# Editing a nanobody against a PemK/MazF-like toxin

The starting design was a 121-residue nanobody (VHH) directed at a PemK-like, MazF-like toxin from a Burkholderiales type II toxin-antitoxin system. All structures and binding outcomes here were computed, and none was measured.

Target sequence: MAAPSKDGRIQPGCTLLIPSGPNGKSHLFVVVMDSRVINGQEHLLLASFSTVKKDLPHDKTCLVKANEHPFVHVESFVSYSQLRSETVEHVLARLDDGVFTVKSAISTTLLARIKAGLTAGRVPRYIKDDWGV

Starting nanobody: QVQLVESGGGLVQAGGSLRLSCAASGFTSSKRSVWWYRQAPGKEREWVAAIHIGGNTYWYADSVKGRFTISRDNAKNTVYLQMNSLKPEDTAVYYCNVHEIEDAGSFIDYWGQGTQVTVSA

Computed backbone of the complex, before any changes:
């Protein structure tokens, strides 16, 4: 049996639909890279997309075209400022109880672009420190 | 009121075909994605196919690619899953799952109650 961090639902490029509050809203997150041990526990690095809006500033590091994924209906950008580090244990528990839902993976090309943007995007300090980016 | 009704399940011999339907009502936006999921006994629910309602873009899981085809009839507000060359491992409850865009980063998630597909050897 593979280690929990090798679970096929949480490999780089996999996507998860994650509840974002009490109002029934959810957001799509992408597993950005292989898990890493942080403070003794395996963690995942998760990234989400936000819609590009006219006349609002946005991080242009990694733009995502409409229809590049079933959840990208209009031009969007990767929200590097909203990167999340979550334990593998927590994510798998939420997948097992149905709170998180697996969706289709992103393309290998889009994943590579997201990873490349980790050095240029507006990444939170604690993420940079924990993940060495 | 949002309503999702799956139909078209049943018993079929291996190598056969079935067509599932997901009839949707109560939505006010064409900005929706429709997904087919399936869940076999003792297994995790897994996605099978997806479509954007407002476009002609389709996605398939590797396990069904080339055998299943997702399509839509916008006049009937219905999404179909044509399942060909069925195998016993396709046996599962099939669910329709709809995501409606609410704002720039969030979706409202709706599930149907499912339809049973059983493929005999």
């Amino acid at each position: 049996m593979a280690a929990p961090s090798k679970d096929g639902r949480i490999q780089p490029g996999c996507t998860l639909l994650i509840p974002s509050g009490p109002n029934g809203k959810s957001h799509l997150f992408v597993v950005v890279m292989d898990s890493r041990v942080i403070n003794g526990q395996e963690h995942l690095l998760l990234a989400s997309f936000s819609t590009v809006k006219k006349d609002l500033p946005h991080d242009k590091t990694c733009l995502v075209k409409a229809n590049e994924h079933p959840f990208v209906h209009v031009e969007s950008f990767v929200s590097y400022s909203q990167l999340r580090s979550e334990t593998v244990e927590h994510v798998l528990a939420r997948l097992d109880d149905g709170v998180f839902t697996v969706k289709s993976a992103i393309s290998t090309t889009l994943l590579a672009r997201i990873k490349a943007g980790l050095t240029a995007g507006r990444v939170p300090r604690y993420i940079k420190d924990d993940w060495g980016v | 009121q949002v309503q999702l009704v799956e139909s078209g399940g049943g018993l079929v011999q291996a190598g056969g075909s079935l067509r599932l339907s997901c009839a949707a009502s109560g939505f006010t936006s064409s900005k929706r994605s429709v997904w087919w999921y399936r869940q076999a006994p003792g297994k995790e629910r897994e996605w099978v196919a997806a479509i954007h309602i407002g476009g002609n873009t389709y996605w398939y899981a590797d396990s069904v690619k080339g055998r299943f085809t997702i399509s839509r009839d916008n006049a009937k507000n219905t999404v179909y899953l044509q399942m060909n060359s069925l195998k016993p491992e396709d046996t599962a409850v099939y669910y329709c799952n709809v995501h409606e865009i609410e704002d720039a980063g969030s979706f409202i998630d709706y599930w149907g109650q499912g339809t049973q597909v059983t493929v005999s050897a």

Numbering runs sequentially along each chain, without an antibody numbering scheme.

The binder's W35, A50, H52 and W59 gathered around P70 in a target loop. Its Y37, N97 and H99 hydrogen-bonded to target K103, while framework E44 formed a salt bridge with target R9. CDR3 reached target K25, S26 and H27. Each candidate was made from the best design so far, called the parent sequence, and compared with it.

## CDR3 and neighboring CDR1

The first candidate combined N97S and D103P in CDR3. Binder N97 had hydrogen-bonded to target K103, while binder D103 had no stable contact. After these edits, the binder showed a predicted loss in affinity relative to the parent sequence. It could not be placed reliably. Serine may have been too short to reach the lysine, or proline may have constrained the loop.

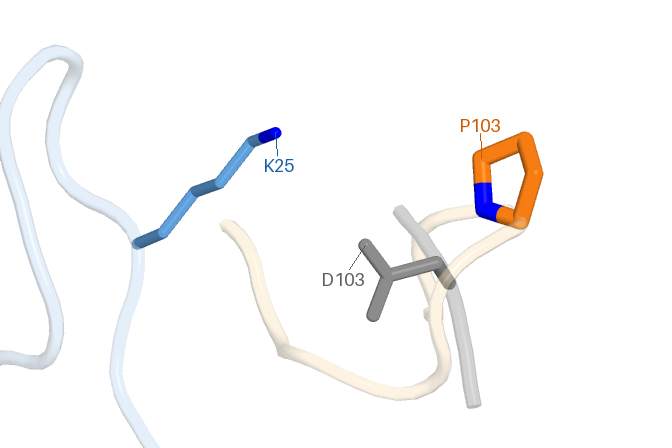
D103P near target K25, with the old side chain gray, the new one orange and target residues blue, as in all close-ups. Here and below, any dashes link polar atoms that lie close in one sampled model; the text goes by what most predictions agree on, which may be fewer bonds.

I108R replaced a CDR3 isoleucine that only grazed target G24. According to the prediction, this variant bound better than the parent sequence. The arginine hydrogen-bonded to the backbone of target N23, suggesting that a long polar side chain suited this edge of the site. I108R was carried forward.

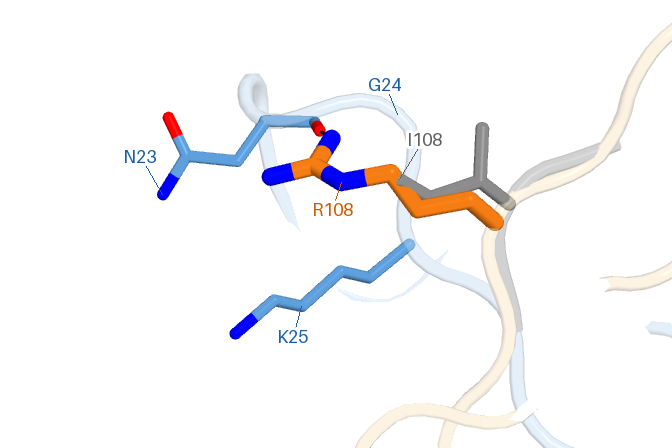
I108R with target N23, G24 and K25.

S33H changed a CDR1 serine in light contact with target P70 and H73. Predicted affinity fell far below that of the parent sequence. No dependable binding position emerged, perhaps because the histidine ring crowded the target loop.

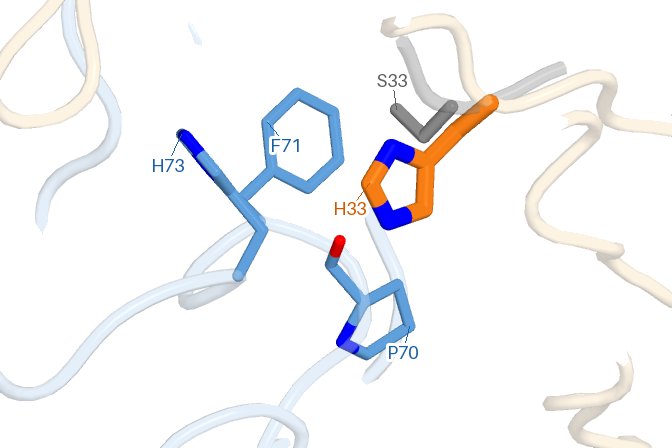
S33H with target P70, F71 and H73.

F107M and D109Y came together. Binder F107 had rested against target F71 and shared a backbone hydrogen bond with S26, while binder D109 lay against target L17. The variant was a much weaker predicted binder than the parent sequence. Its placement was uncertain. Losing the aromatic contact with F71 or adding bulk near L17 could each have been responsible.

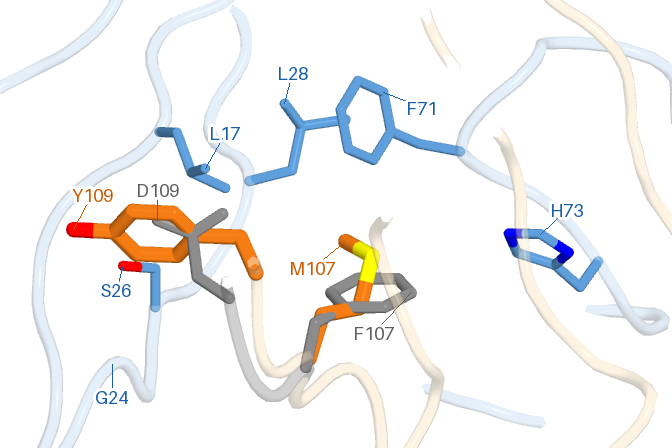
F107M and D109Y with target L17, S26, F71 and nearby residues.

A104G removed a methyl group from a residue that brushed target H27, F49, S50, T51 and K53. With it in place, the binder was predicted to roughly match the parent sequence. Glycine still skimmed H27 and K53, and binder F107 gained contact with target H73. The methyl apparently contributed little here, and the parent sequence was kept.

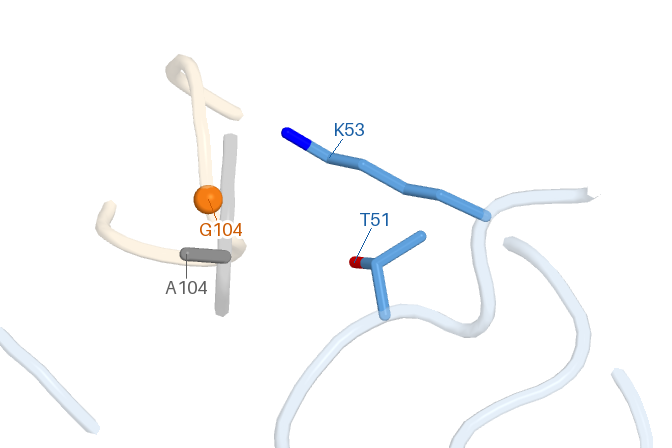
A104G with target T51 and K53.

D103Y replaced an aspartate at the fringe of target K53. The edit was computed to be unfavorable for binding relative to the parent sequence. Tyrosine touched K53 just as lightly, so the contacts offered little explanation, though losing a negative charge near a lysine may have mattered.

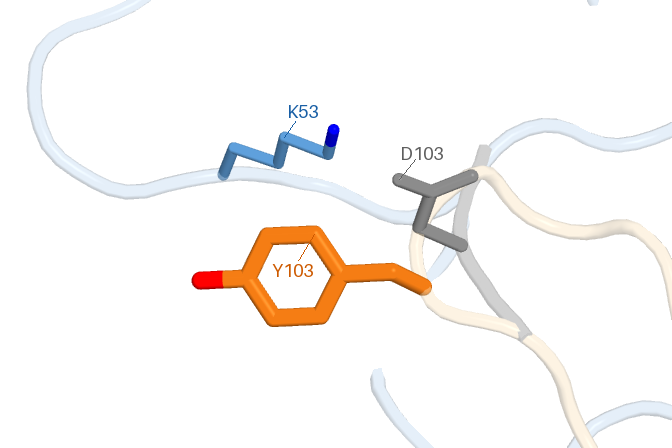
D103Y with target K53.

## Around the target's P70, F71 and K103

H99Y altered a CDR3 histidine that sat against target F71 and K103 and hydrogen-bonded to the lysine. After this edit, the binder showed a large predicted loss in affinity against the parent sequence. The model found no convincing arrangement. Tyrosine is longer and carries its polar group elsewhere, so it probably could not reproduce histidine's fit.

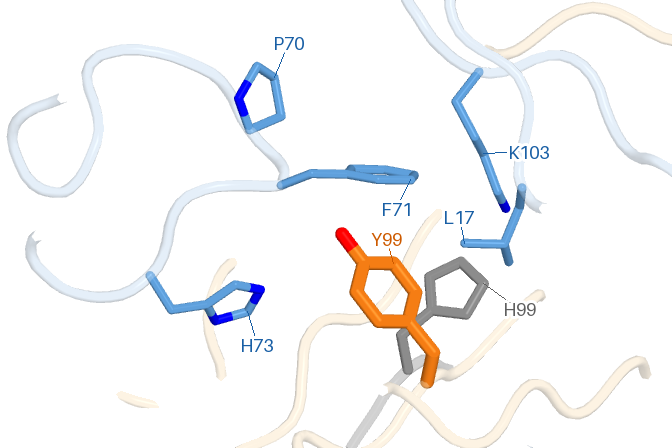
H99Y with target F71, K103 and nearby residues.

The next candidate paired S33D with F107Y. Binder S33 had grazed target P70 and H73, while F107 met target F71 and the S26 backbone. According to the prediction, it bound worse than the parent sequence. Its position was unresolved. Both edits added polarity near hydrophobic rings, a plausible cost that could not be assigned to either alone.

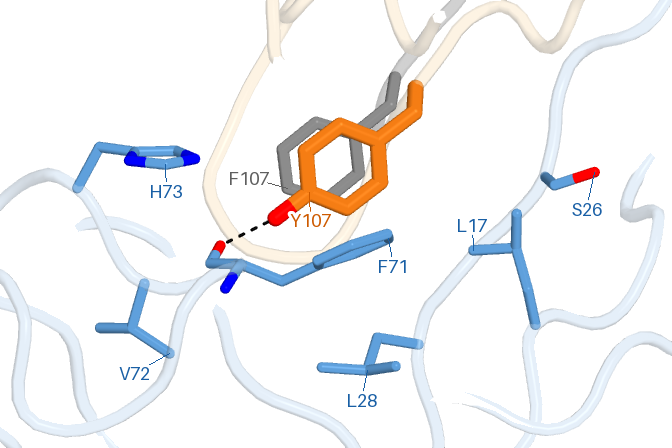
F107Y with target S26, F71 and nearby residues.

W59T exchanged a CDR2 tryptophan that covered target N67, H69 and P70. Modelled affinity was greatly diminished compared with the parent sequence. The binder had no reliable placement, probably because threonine could not replace the broad ring surface lying over this loop.

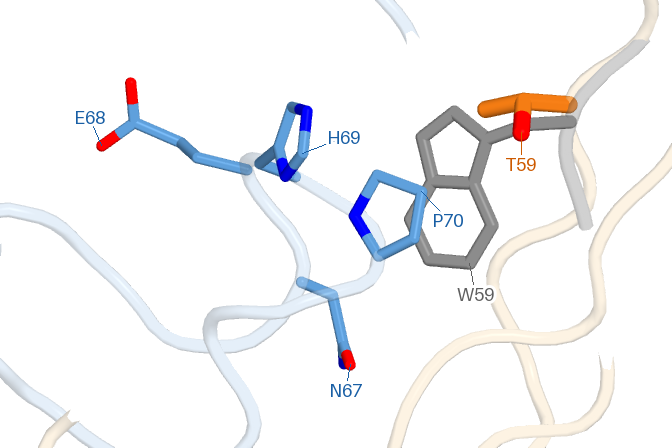
W59T laid onto the earlier design's pose, with target N67, E68, H69 and P70.

## CDR3 along the target's S26 and H27

V34M in CDR1 accompanied G105M in CDR3. Binder V34 had no consistent target contact, and G105 skimmed target S26, H27, F49 and T51. This variant was a far stronger predicted binder than the parent sequence. M105 settled against target H27, while M34 still made no lasting contact. Binder S33 now met target P70 and hydrogen-bonded to its backbone, and W35 traded close contact with target S104 for a hydrogen bond. The binder's A50 left P70, and its H52 lost the bond to N67.

Methionine 105 may have filled space that glycine left empty, but an indirect effect of M34 could not be excluded. Both edits were carried forward.

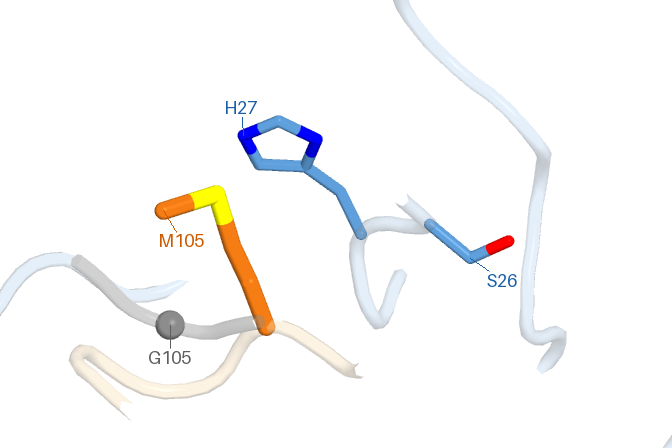
G105M with target S26 and H27, the old binder laid onto the new pose.

A104G returned, this time with S106D. Binder A104 had lightly touched target L28, F49, T51 and F71. S106 now lay against target L17 and F71 and supplied the backbone bond to S26. With both edits in place, the binder was predicted to underperform the parent sequence by a wide margin.

G104 grazed T51 and F71, while D106 hydrogen-bonded to H27 and gave up the serine's contacts. Binder I101 also left F71. A charge probably suited the hydrophobic L17 and F71 poorly, although A104G had been neutral only in an earlier background and might have contributed.

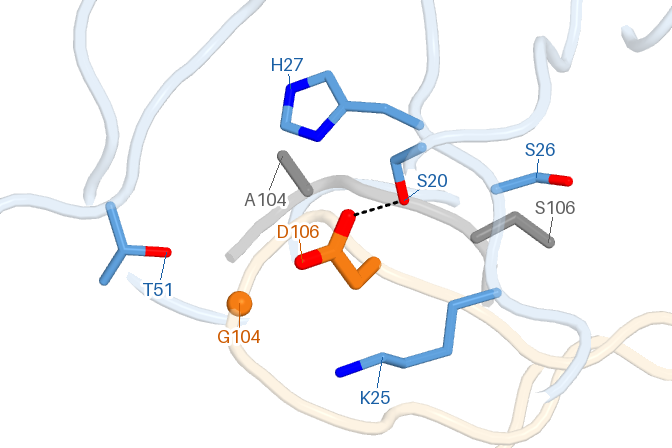
S106D and A104G with target S26, H27, T51 and nearby residues, the old binder laid onto the new pose.

W35E was combined with M105L. Binder W35 had spanned target P70, F71 and K103 and hydrogen-bonded to S104, while M105 leaned on target H27. The pair was computed to be strongly unfavorable relative to the parent sequence. No trustworthy complex emerged. Replacing a central aromatic ring with a charge seemed the likelier cause, but leucine was never tested alone.

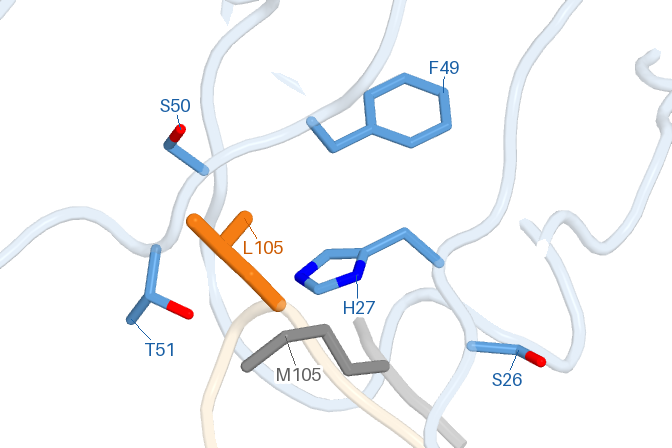
M105L with target H27, F49, T51 and nearby residues.

## The CDR loops facing the target's P70 and H73

S33T and I53V were made together. Binder S33 had touched target P70 and bonded to its backbone, and I53 in CDR2 rested on target H73. After these edits, the binder showed a steep predicted drop in affinity from the parent sequence. Its orientation was uncertain. Threonine's extra methyl may have crowded P70, or valine may have fallen short of H73.

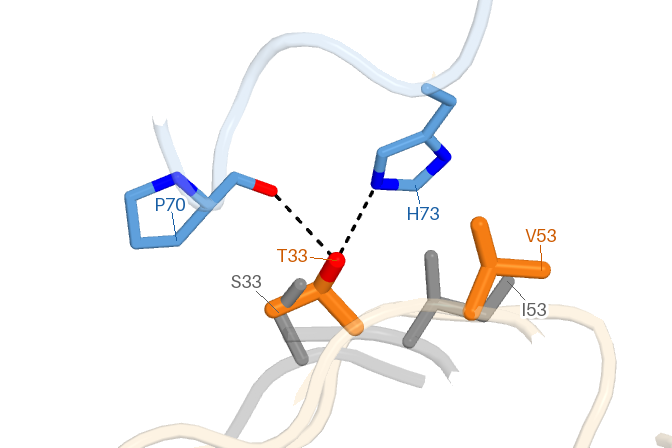
S33T and I53V with target P70 and H73.

I101V came with S106T. Binder I101 had contacted target F71 and H73, while S106 met L17, F71 and the S26 backbone. According to the prediction, the variant bound far worse than the parent sequence. It could not be positioned with confidence. Valine may have lost reach, or threonine's branch may have disturbed the backbone pairing.

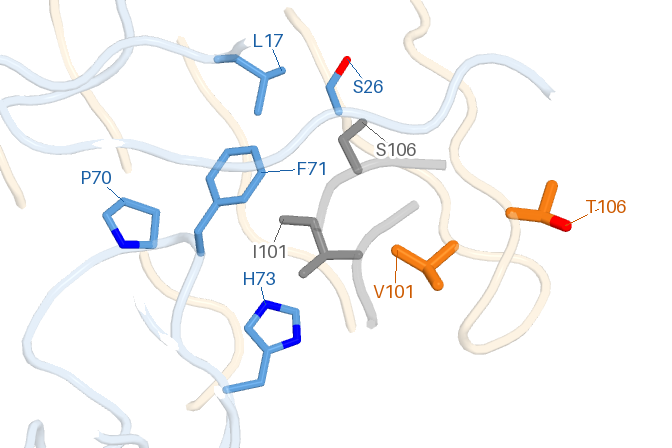
S106T and I101V laid onto the earlier design's pose, with target S26, F71, H73 and nearby residues.

H52N was paired with I101L. Binder H52 had lain against target N67 and P70 and hydrogen-bonded to the backbones of A66 and V72, while I101 touched F71 and H73. Predicted affinity improved over the parent sequence. N52 touched and hydrogen-bonded to target N67, and L101 kept F71 but released H73. Binder A50 regained P70, Y37 reached target T101, and W35 returned to resting on S104 without a hydrogen bond. S33 lost its hold on P70.

The smaller asparagine and reshaped hydrophobic side chain may have let the surfaces settle together, though their contributions were inseparable. Both edits were carried forward.

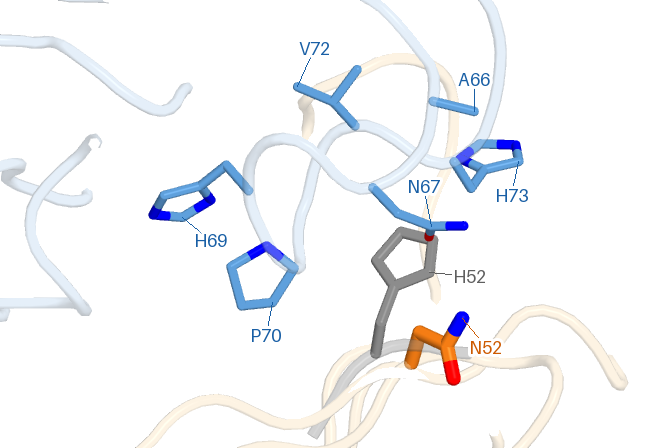
H52N with target A66, N67, P70, V72 and nearby residues.

S106Y enlarged the serine that sat against target L17 and F71 and paired with the S26 backbone. The variant was a much weaker predicted binder than the parent sequence. Tyrosine lay against target K25 and H27 instead. Binder F107 took over the S26 bond and F71 contact, while L101 lost F71. The ring was probably too large for serine's place, shifting CDR3 along the target.

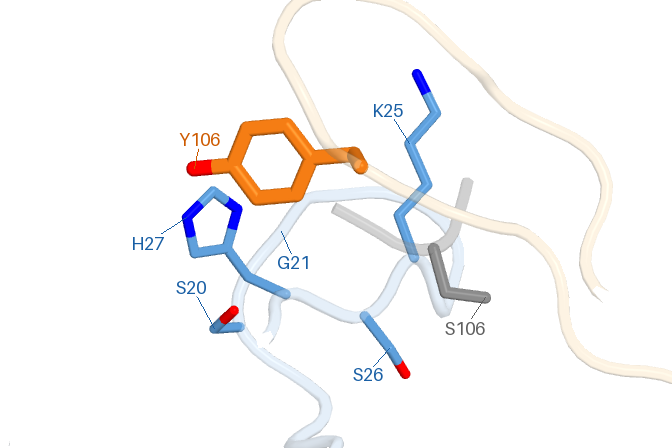
S106Y with target K25, S26, H27 and nearby residues, the old binder laid onto the new pose.

K31I in CDR1 was combined with N56G in CDR2. Binder K31 had just brushed target H73, and N56 had no persistent contact. With these edits in place, the binder was predicted to fall well behind the parent sequence. Neither new residue held the target, yet the binder shifted. M105 gained target F49 and S50, while A50, N52 and L101 lost close contact with P70, N67 and F71, respectively. Local contacts did not explain the shift, which may have reflected altered loop shapes.

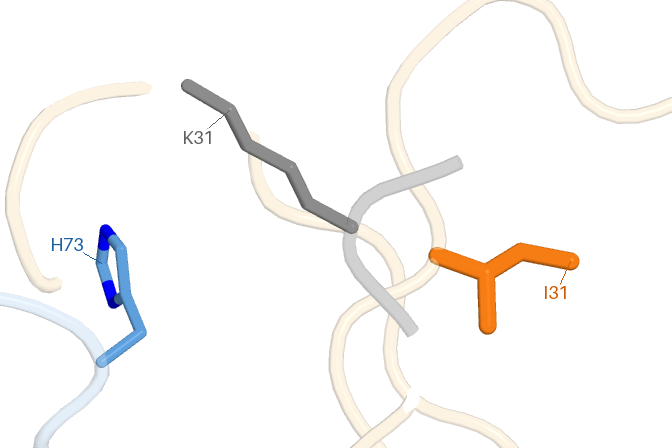
K31I with target H73.

## What this target wants from a binder

The best design carried V34M, H52N, I101L, G105M and I108R. It was predicted to bind far better than the start, with a confidently modelled interface, although R108's bond to target N23 did not persist.

Best design: QVQLVESGGGLVQAGGSLRLSCAASGFTSSKRSMWWYRQAPGKEREWVAAINIGGNTYWYADSVKGRFTISRDNAKNTVYLQMNSLKPEDTAVYYCNVHELEDAMSFRDYWGQGTQVTVSA

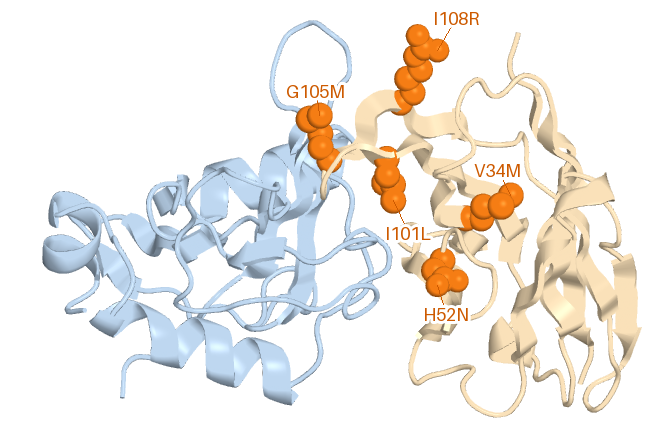
The whole final complex, with the target pale blue, the binder pale orange and side chains that differ from the start as orange spheres.

The predictions favored broad aromatic cover for the target's P70 loop, supplied by binder W35 and W59, with asparagine at 52 facing N67 and hydrophobic I53 and L101 meeting H73 and F71. Target K103 was held by hydrogen bonds from binder Y37, N97 and H99, and even tyrosine was a poor substitute for that histidine. Binder E44 retained its salt bridge to target R9, though it was never varied.

Along the target's S26 and H27, the favored combination was methionine at binder position 105, introduced alongside M34, and a small serine at 106 that allowed backbone pairing. Arginine was preferred to isoleucine at 108, and aspartate to tyrosine at 103.

The predictions argued against bulky rings at binder positions 33 and 106 and against shrinking W59. Less certainly, because the edits came in pairs, they also discouraged acidic or branched replacements for those two serines, a charge at 35, and replacing F107.